# Substitutions in a minibinder against UDP-2,3-diacylglucosamine hydrolase

The surface covered by this 67-residue minibinder was a group of helices and neighbouring loops, mixing aromatic, aliphatic and charged side chains, on UDP-2,3-diacylglucosamine hydrolase from Thioalkalivibrio.

Target sequence: MSPDGPVLVVSDLHLDRESGPTFDRFLEFLRGPARTAAALYILGDLFEYWIGDDARFDAAEELAGVLARLPLPVTFQHGNRDFLLGAGYAQRAGMQIAPEELRVPFPCGPALLMHGDSLCTADIDYLKFREIVRQPDWQQAFLARPLPERIAEAERLRAASRDAGRQKARDITDVHPNAVTEVLRAHGVSLLIHGHTHRPAIHGLQVDGRPCLRCVLPAWDERPGYLAVDARGPRLLTLDGQDYPSDAGHPPA

Starting binder: SRRERLLRLAREAQDIFERIERKYRRRRRRRGGDDDDDDFFSSRFFDFFFFEFGMFMGVVREILEKE

The predicted pose of the binder on its target:
Amino acid sequence: MSPDGPVLVVSDLHLDRESGPTFDRFLEFLRGPARTAAALYILGDLFEYWIGDDARFDAAEELAGVLARLPLPVTFQHGNRDFLLGAGYAQRAGMQIAPEELRVPFPCGPALLMHGDSLCTADIDYLKFREIVRQPDWQQAFLARPLPERIAEAERLRAASRDAGRQKARDITDVHPNAVTEVLRAHGVSLLIHGHTHRPAIHGLQVDGRPCLRCVLPAWDERPGYLAVDARGPRLLTLDGQDYPSDAGHPPA
Amino acid sequence: SRRERLLRLAREAQDIFERIERKYRRRRRRRGGDDDDDDFFSSRFFDFFFFEFGMFMGVVREILEKE
């Protein structure tokens, strides 16, 4: 454990059953920068989808071994793709599963960590659906299905997505400014860190006259990156430790 | 009952999915696209929602097949 190291935060790895460049880049991160961190937080969508902890595959089991050997605490929050990830996998990976809204003492002051999908309050229908799929009755019923049936369903859905031309597009609803303000106010923090929207940047804002930061993590499918937080505040970095490029960044106010 | 609760949730989920599908088509129109159906299925928003909806509806099909 490196208690003097920065806290590192990642999200939206979207790993699937096949290892590939993103998987290799994440292992490189875990074997490099992460080993000297004080703690690692994974703010959801670690996996592209999850159908139960009993649905083992080589990439997930290799990843669990690497995570479990880290000499530091690892905390996982569910995203909208991997909300079925449970205690079985978390135990194998040496991760603690945290609540959806996690307030933590960071070196620069208390921060709020969340996946970020719940901040997209303009998408009322998504939020209603989100409430449905997080019902324990549904989750228990799905996980109780025989594993081969769950695998076959997931493969049908993946095949349908591939056939439809699954080119990613930038039409994810962004967070609502009022939702951001309210969650910072409700938790009494000046630092919000989230993923989900795939719009990496550090945003300055004011909440009741108090200066705050909203840090958004990148998705790893195009340009991997992570947030490093020490006593001087957050820095959004590429894997080689450079400042994350500001393609969609905001100029300072 | 548990079965009745799941069926109510399934009907609600299906209604939500249809509204999202219509909203996505309207959003594409506003962007000036005359795009075909392939653009709808390739949307990142639809990809995020499609898997969750599909898995949920798999449970619903199982319940109905026990009829």
């Amino acid at each position: 454990m490196s208690p003097d190291g920065p806290v590192l935060v990642v999200s939206d790895l979207h790993l699937d059953r096949e290892s590939g460049p993103t998987f290799d880049r994440f292992l490189e991160f875990l074997r490099g920068p992460a080993r000297t961190a004080a703690a690692l937080y994974i703010l959801g969508d670690l996996f592209e989808y999850w159908i139960g902890d009993d649905a083992r595959f080589d990439a997930a089991e290799e990843l669990a071994g690497v995570l479990a050997r880290l000499p530091l605490p690892v905390t996982f929050q569910h995203g909208n793709r991997d909300f079925l990830l449970g205690a079985g996998y978390a135990q194998r990976a040496g991760m603690q599963i945290a609540p959806e809204e996690l307030r933590v003492p960071f070196p620069c002051g208390p921060a709020l960590l969340m996946h970020g999908d719940s901040l997209c309050t303009a998408d009322i229908d998504y939020l209603k659906f989100r409430e449905i799929v997080r019902q324990p009755d549904w989750q228990q019923a799905f996980l109780a299905r025989p594993l081969p049936e769950r695998i076959a369903e997931a493969e049908r859905l993946r095949a349908a997505s591939r056939d439809a031309g699954r080119q990613k597009a930038r039409d994810i609803t962004d967070v609502h400014p009022n939702a951001v303000t309210e969650v910072l106010r409700a938790h009494g923090v000046s630092l919000l860190i989230h993923g989900h929207t795939h719009r990496p940047a550090i945003h300055g804002l004011q909440v009741d006259g108090r200066p705050c930061l909203r840090c958004v993590l990148p998705a790893w499918d195009e340009r991997p990156g992570y947030l490093a937080v020490d006593a001087r505040g957050p820095r959004l970095l590429t894997l080689d430790g450079q400042d994350y490029p500001s393609d969609a960044g905001h100029p300072p106010a | 009952s548990r079965r009745e609760r799941l069926l109510r949730l399934a009907r609600e989920a299906q209604d939500i999915f249809e509204r999202i599908e219509r909203k996505y088509r309207r959003r594409r129109r506003r962007r000036g696209g005359d795009d075909d159906d392939d653009d709808f299925f390739s949307s990142r928003f639809f990809d995020f929602f499609f898997f969750e909806f599909g898995m949920f509806m798999g449970v619903v099909r199982e319940i109905l097949e026990k009829e």

All structures and outcomes here were predicted computationally, and none was tested by experiment. Each design was made by substitution in the best binder so far, called the reference, and compared with it.

## Design 1: E12D/F51E

E12D/F51E was predicted to weaken binding and was set aside. In the starting binder, Phe51 in helix 3 lay against the target's Arg81, Leu157 and Arg158, while Glu12 in helix 1 only grazed target Ile132. The variant could not be placed reliably. Trading a packed ring for a charge was a plausible cost, though neither substitution was tested alone.

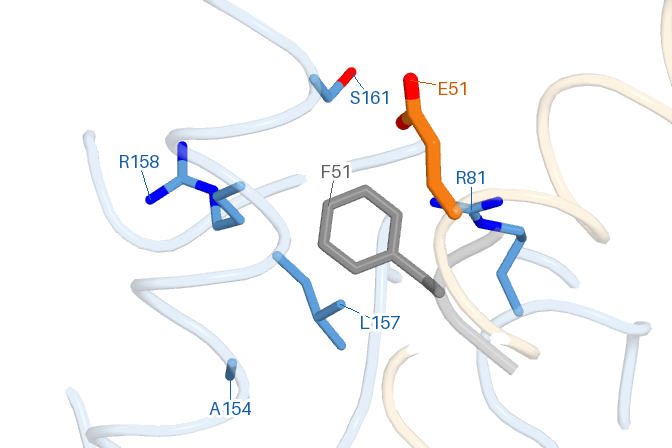
F51E overlaid on the earlier pose, with the old side chain gray, the new one orange and target residues, including Arg81, Leu157 and Arg158, blue. These views use one predicted model apiece and draw its polar contacts as dashes; the description keeps to bonds found in a majority of the models.

## Design 2: D47I/F48V

With D47I/F48V, predicted binding was essentially unchanged, so the reference stayed. The binder's loop residue Asp47 and adjacent Phe48 had both made backbone hydrogen bonds to target Arg81. Ile47 only brushed that arginine, Val48 rested on target Asn80, and binder Glu52 lost its hydrogen bond to Asn80. The contacts did not explain why these losses cost so little.

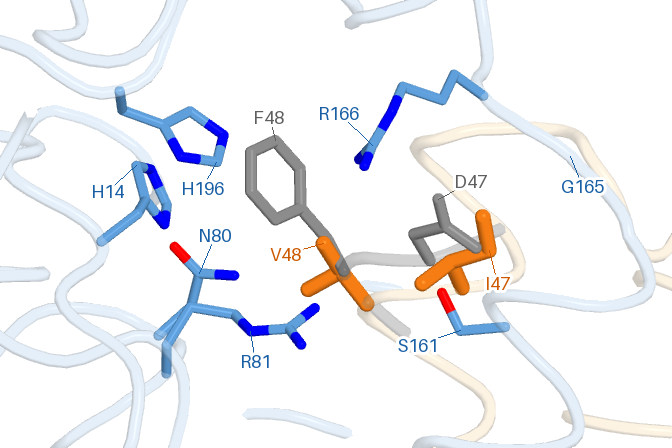
D47I and F48V with target residues including Asn80, Arg81 and Gly165.

## Design 3: F41S/E52Q

F41S/E52Q ranked higher and became the reference. Position 41, in binder helix 2, touched the target only lightly before and after. Gln52 kept the packing of Glu52 against target Phe83 and Phe129, without the hydrogen bond to Asn80. Backbone bonding to target Arg81 moved from binder residues 47 and 48 to Arg44. A neutral amide may be easier to bury beside aromatic rings than a carboxylate, but either substitution could have contributed.

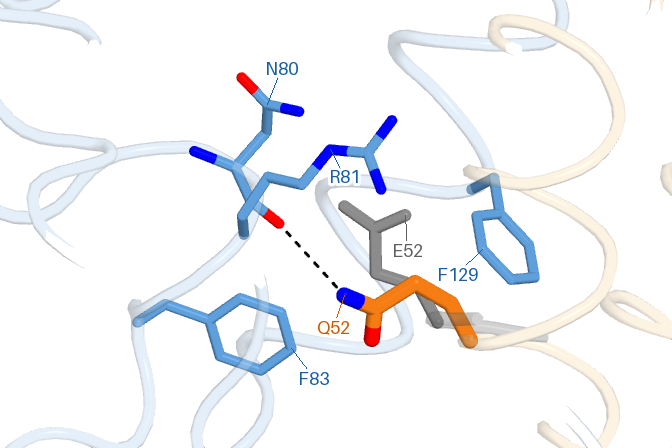
E52Q among target Asn80, Arg81, Phe83 and Phe129.

## Design 4: E12F/F48L

E12F/F48L underperformed badly in silico and was dropped. Binder Phe48 had rested against the target's Asn80, Arg81 and Tyr126, while Glu12 sat at the margin near target Ile132. No dependable pose emerged. Since valine had been tolerated at position 48 in Design 2, some suspicion fell on the bulky ring at position 12.

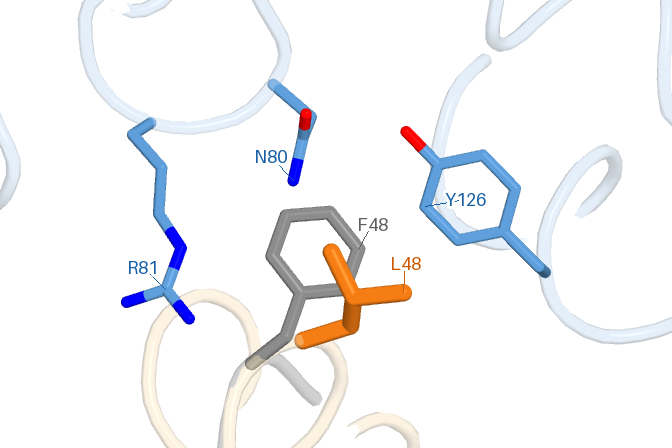
F48L beside target Asn80, Arg81 and Tyr126.

## Design 5: I16Q/F48D

Predicted binding was reduced by I16Q/F48D, and the reference stood. Ile16 in binder helix 1 had fitted against target Asp125, Lys128 and Phe129. Both substitutions replaced packed hydrophobic side chains with polar ones, which are costlier to remove from water, but the variant's placement was too uncertain to show new contacts.

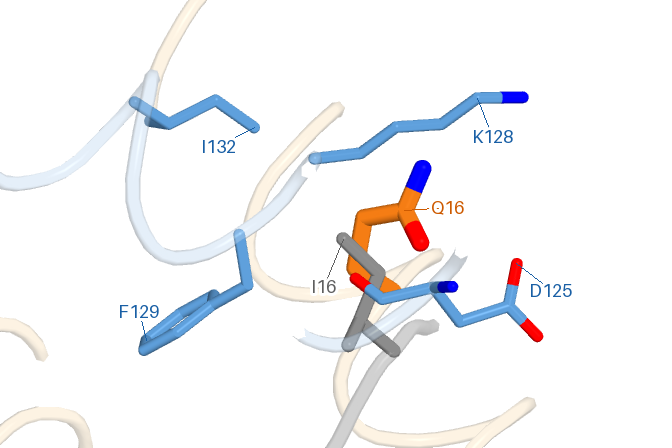
I16Q with target Asp125, Lys128, Phe129 and Ile132.

## Design 6: F48D/V59M

F48D/V59M was predicted to bind better, and both substitutions were carried forward. In binder helix 3, Val59 had contacted target Trp138, Ala141 and Phe142; the longer, flexible methionine kept these and reached Arg145. Asp48 only skimmed target Asn80 and Arg81. The binder shifted, bringing its Leu9 onto target Trp138 and its Phe56 onto target Phe83 and Val133.

Fuller hydrophobic packing may explain the gain. Because F48D appeared here too, I16Q became the likelier liability in Design 5.

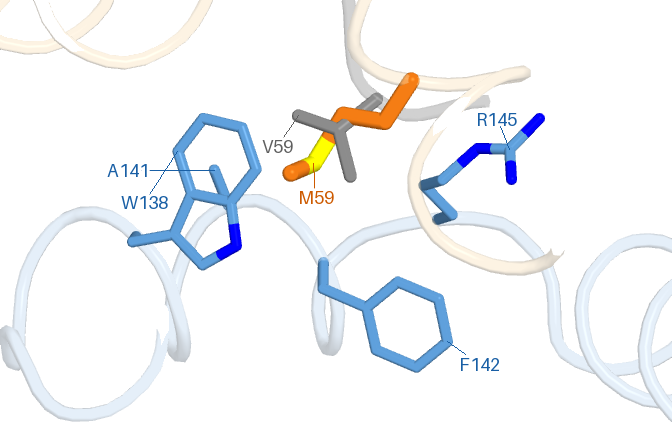
V59M with target Trp138, Ala141, Phe142 and Arg145.

## Design 7: D47E

D47E alone ranked lower and was not kept. Binder Asp47 had held target Arg81 through a salt bridge and a backbone hydrogen bond, whereas Glu47 made only glancing contact with target Ser161. With charge conserved, the extra methylene probably disturbed the local fit. Aspartate was not always required, however: isoleucine had been tolerated in the different background of Design 2.

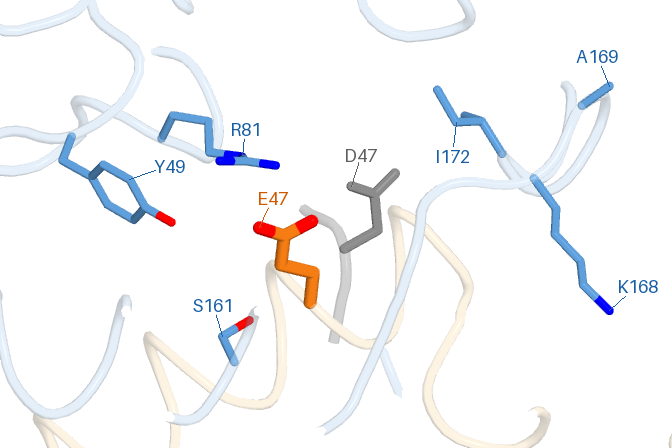
D47E with target residues including Arg81 and Ser161.

## Design 8: A13K/R19K

A13K/R19K was predicted to weaken binding greatly and was discarded. In binder helix 1, Ala13 had sat against target Trp138, and Arg19 had formed a salt bridge with target Asp125. The variant had no trustworthy pose. R19K preserved the charge, so a long, charged lysine in alanine's small hydrophobic space seemed the likelier cause.

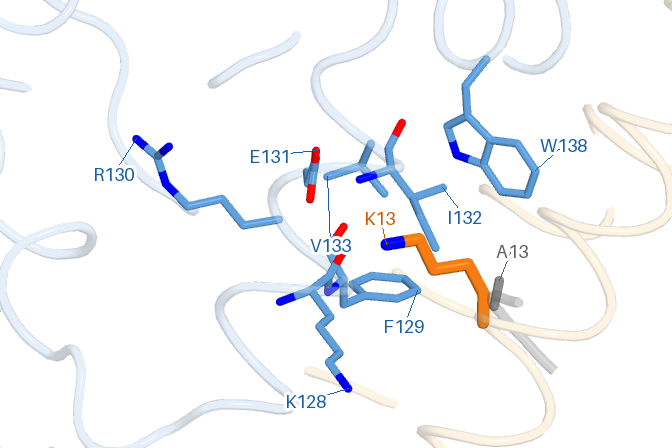
A13K overlaid on the earlier pose, near target Phe129, Ile132 and Trp138.

## Design 9: K23Y/M55F

K23Y/M55F ranked far lower, leaving the reference in place. Binder Lys23 had paired with target Asp125, but tyrosine found no stable partner. Binder Phe55 retained methionine's contacts with target Ile51 and Phe142 and added Ala154 and Leu157, so more contact did not mean a better design. The lost salt bridge, a poorly fitting rigid ring, or both could have been responsible.

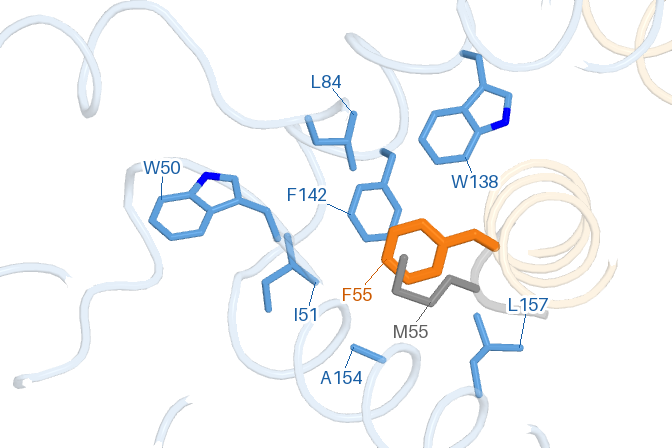
M55F among target residues including Ile51, Phe142, Ala154 and Leu157.

## Design 10: R44L

R44L outperformed the reference in silico and replaced it. Arg44 in binder helix 2 had leaned on target Asp171, yet leucine made no lasting target contact. Instead, its binder neighbours Phe45 and Phe46 gained packing on target Leu157 and Ala164, respectively. The benefit was therefore probably indirect, perhaps arising from how this segment settled.

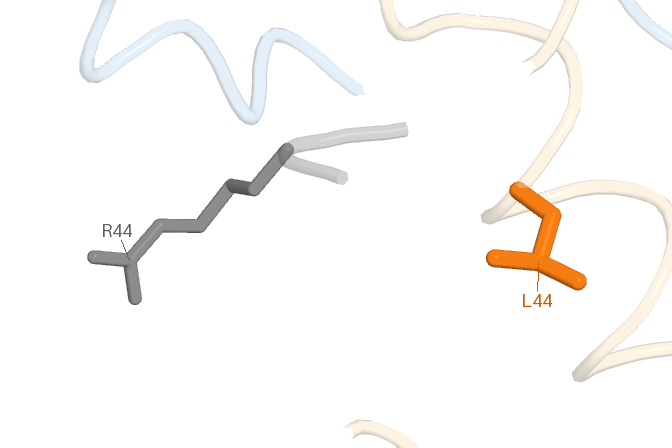
R44L with the old binder overlaid on the new pose and no target residue close enough to draw.

## Design 11: L9I/F45L

L9I/F45L was predicted to bind worse and was not retained. Binder Ile9 touched the same target residues as leucine had: Ile132, Gln135 and Trp138. Binder Leu45 met target Ser161 in place of Leu157, and binder Phe46 left target Ala164. Poorer hydrophobic packing there may have mattered, as may isoleucine's lower preference for helices.

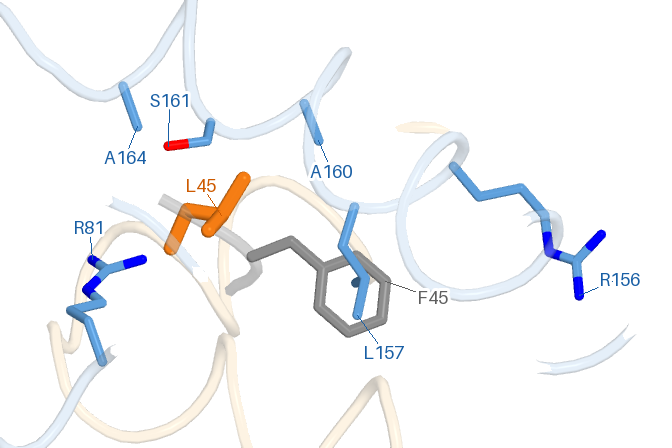
F45L with target residues including Leu157, Ser161 and Ala164.

## Design 12: F51Y/G54E

F51Y/G54E ranked about level with the reference and was not adopted. Binder Tyr51 preserved the ring's contacts with target Tyr49 and Leu157. Where Gly54 had hardly reached the target, Glu54 formed a salt bridge and a backbone hydrogen bond with target Arg156. Meanwhile, binder Phe45 lost target Leu157, so gains and losses may have cancelled.

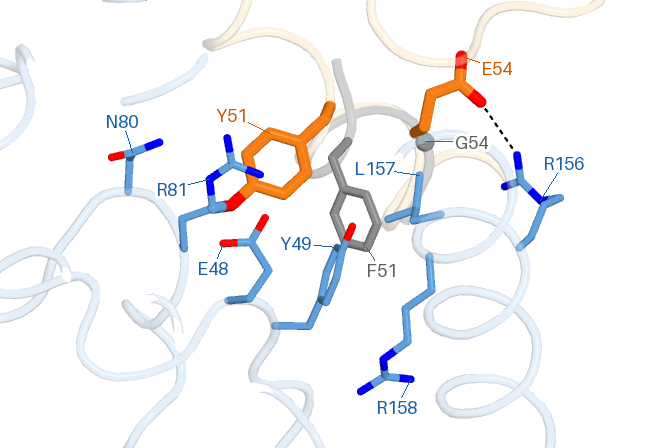
F51Y and G54E near target Tyr49, Arg81, Arg156 and Leu157.

## Design 13: I16L/G58S

Predicted binding improved with I16L/G58S, which became the reference. Binder Leu16 kept isoleucine's contacts with target Asp125, Lys128 and Phe129. In binder helix 3, Gly58 had merely grazed target Arg145, whereas serine hydrogen-bonded to target Glu153. Both new residues also suit a helix better than their predecessors, so the new bond could not take sole credit.

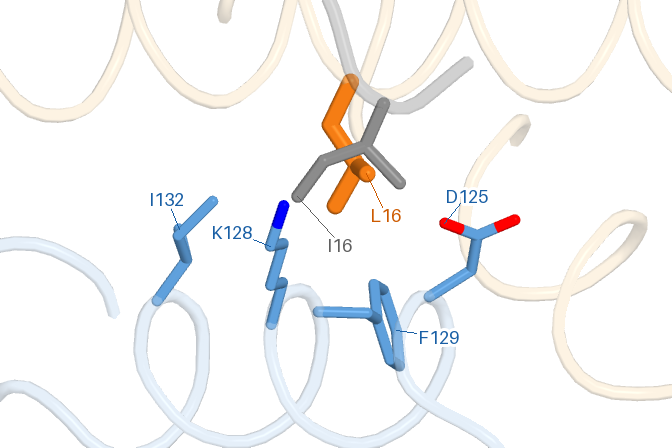
I16L beside target Asp125, Lys128, Phe129 and Ile132.

## Design 14: L6K/F46Y

L6K/F46Y sharply reduced predicted binding and was rejected. Binder Leu6 had rested on target Ala141, while lysine only brushed target Trp138. Binder Tyr46 lost phenylalanine's faint contact with target Arg166. The pose moved, separating binder Leu9 from target Ile132 and binder Phe56 from target Phe129. Leu6 may have helped seat helix 1, though its effect was not isolated.

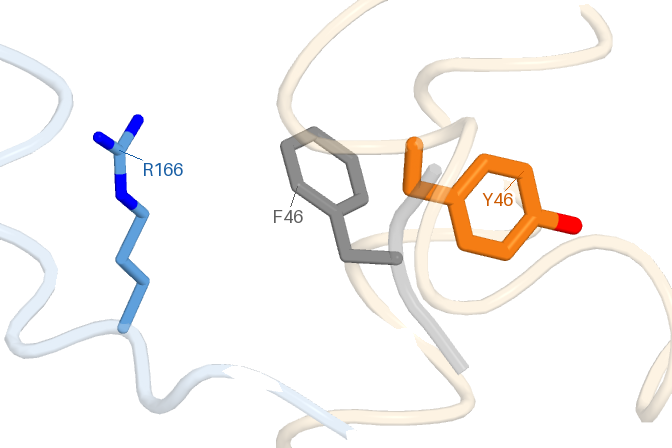
F46Y with target Arg166.

## Design 15: S43E/M55W

S43E/M55W was predicted to bind much worse, and the reference was retained. Binder position 43 had no persistent target contact in either form. Binder Trp55 kept target Ile51, Ala154 and Leu157 and gained Tyr49, but lost methionine's contacts with Phe142 and Glu153. Together with Design 9, this suggested that the site suited a flexible chain better than a ring, although both designs carried a second substitution.

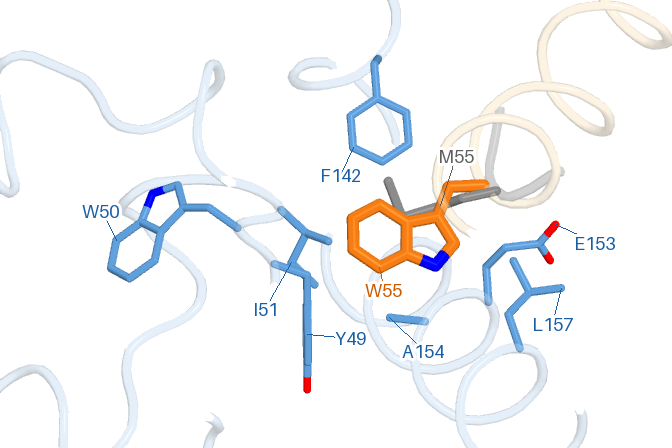
M55W among target residues including Tyr49, Ile51, Phe142 and Leu157.

## The final design

Design 13 was the best overall, carrying I16L/F41S/R44L/F48D/E52Q/G58S/V59M. It ranked far higher than the starting binder, and its interface was predicted with confidence.

Final sequence: SRRERLLRLAREAQDLFERIERKYRRRRRRRGGDDDDDDFSSSLFFDDFFFQFGMFMSMVREILEKE

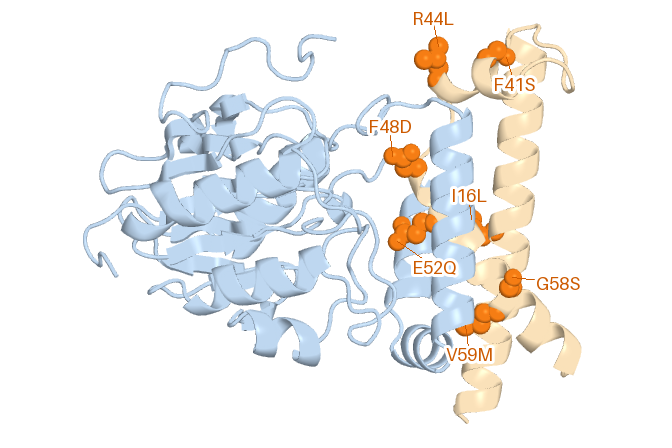
The final complex, with the target pale blue, the binder pale orange and side chains that differ from the start as orange spheres.

## What the predictions favored

The predictions favored hydrophobic side chains on binder helices 1 and 3 covering the target's Phe129, Ile132, Trp138, Ala141 and Phe142. These were leucines at binder positions 6, 9 and 16, a small alanine at 13, phenylalanines at 49, 53 and 56, and flexible methionines at 55 and 59. The three phenylalanines were never varied, so their importance rested on modelled contacts alone.

Polar partners surrounded this core. Binder Arg19 and Lys23 paired with target Asp125, binder Arg5 with target Asp137, and binder Glu62 with target Arg145. The binder's neutral Gln52 and Ser58 hydrogen-bonded to the target's Asn80 backbone and Glu153, respectively.

The predictions argued against lengthening binder Asp47 to glutamate. Less certainly, because the substitutions came in pairs, they disfavored charged or polar residues at binder positions 6, 13 and 16, an acid at 51, aromatic rings at 12 and 55, and giving up the ring at 45 or the salt bridge at 23.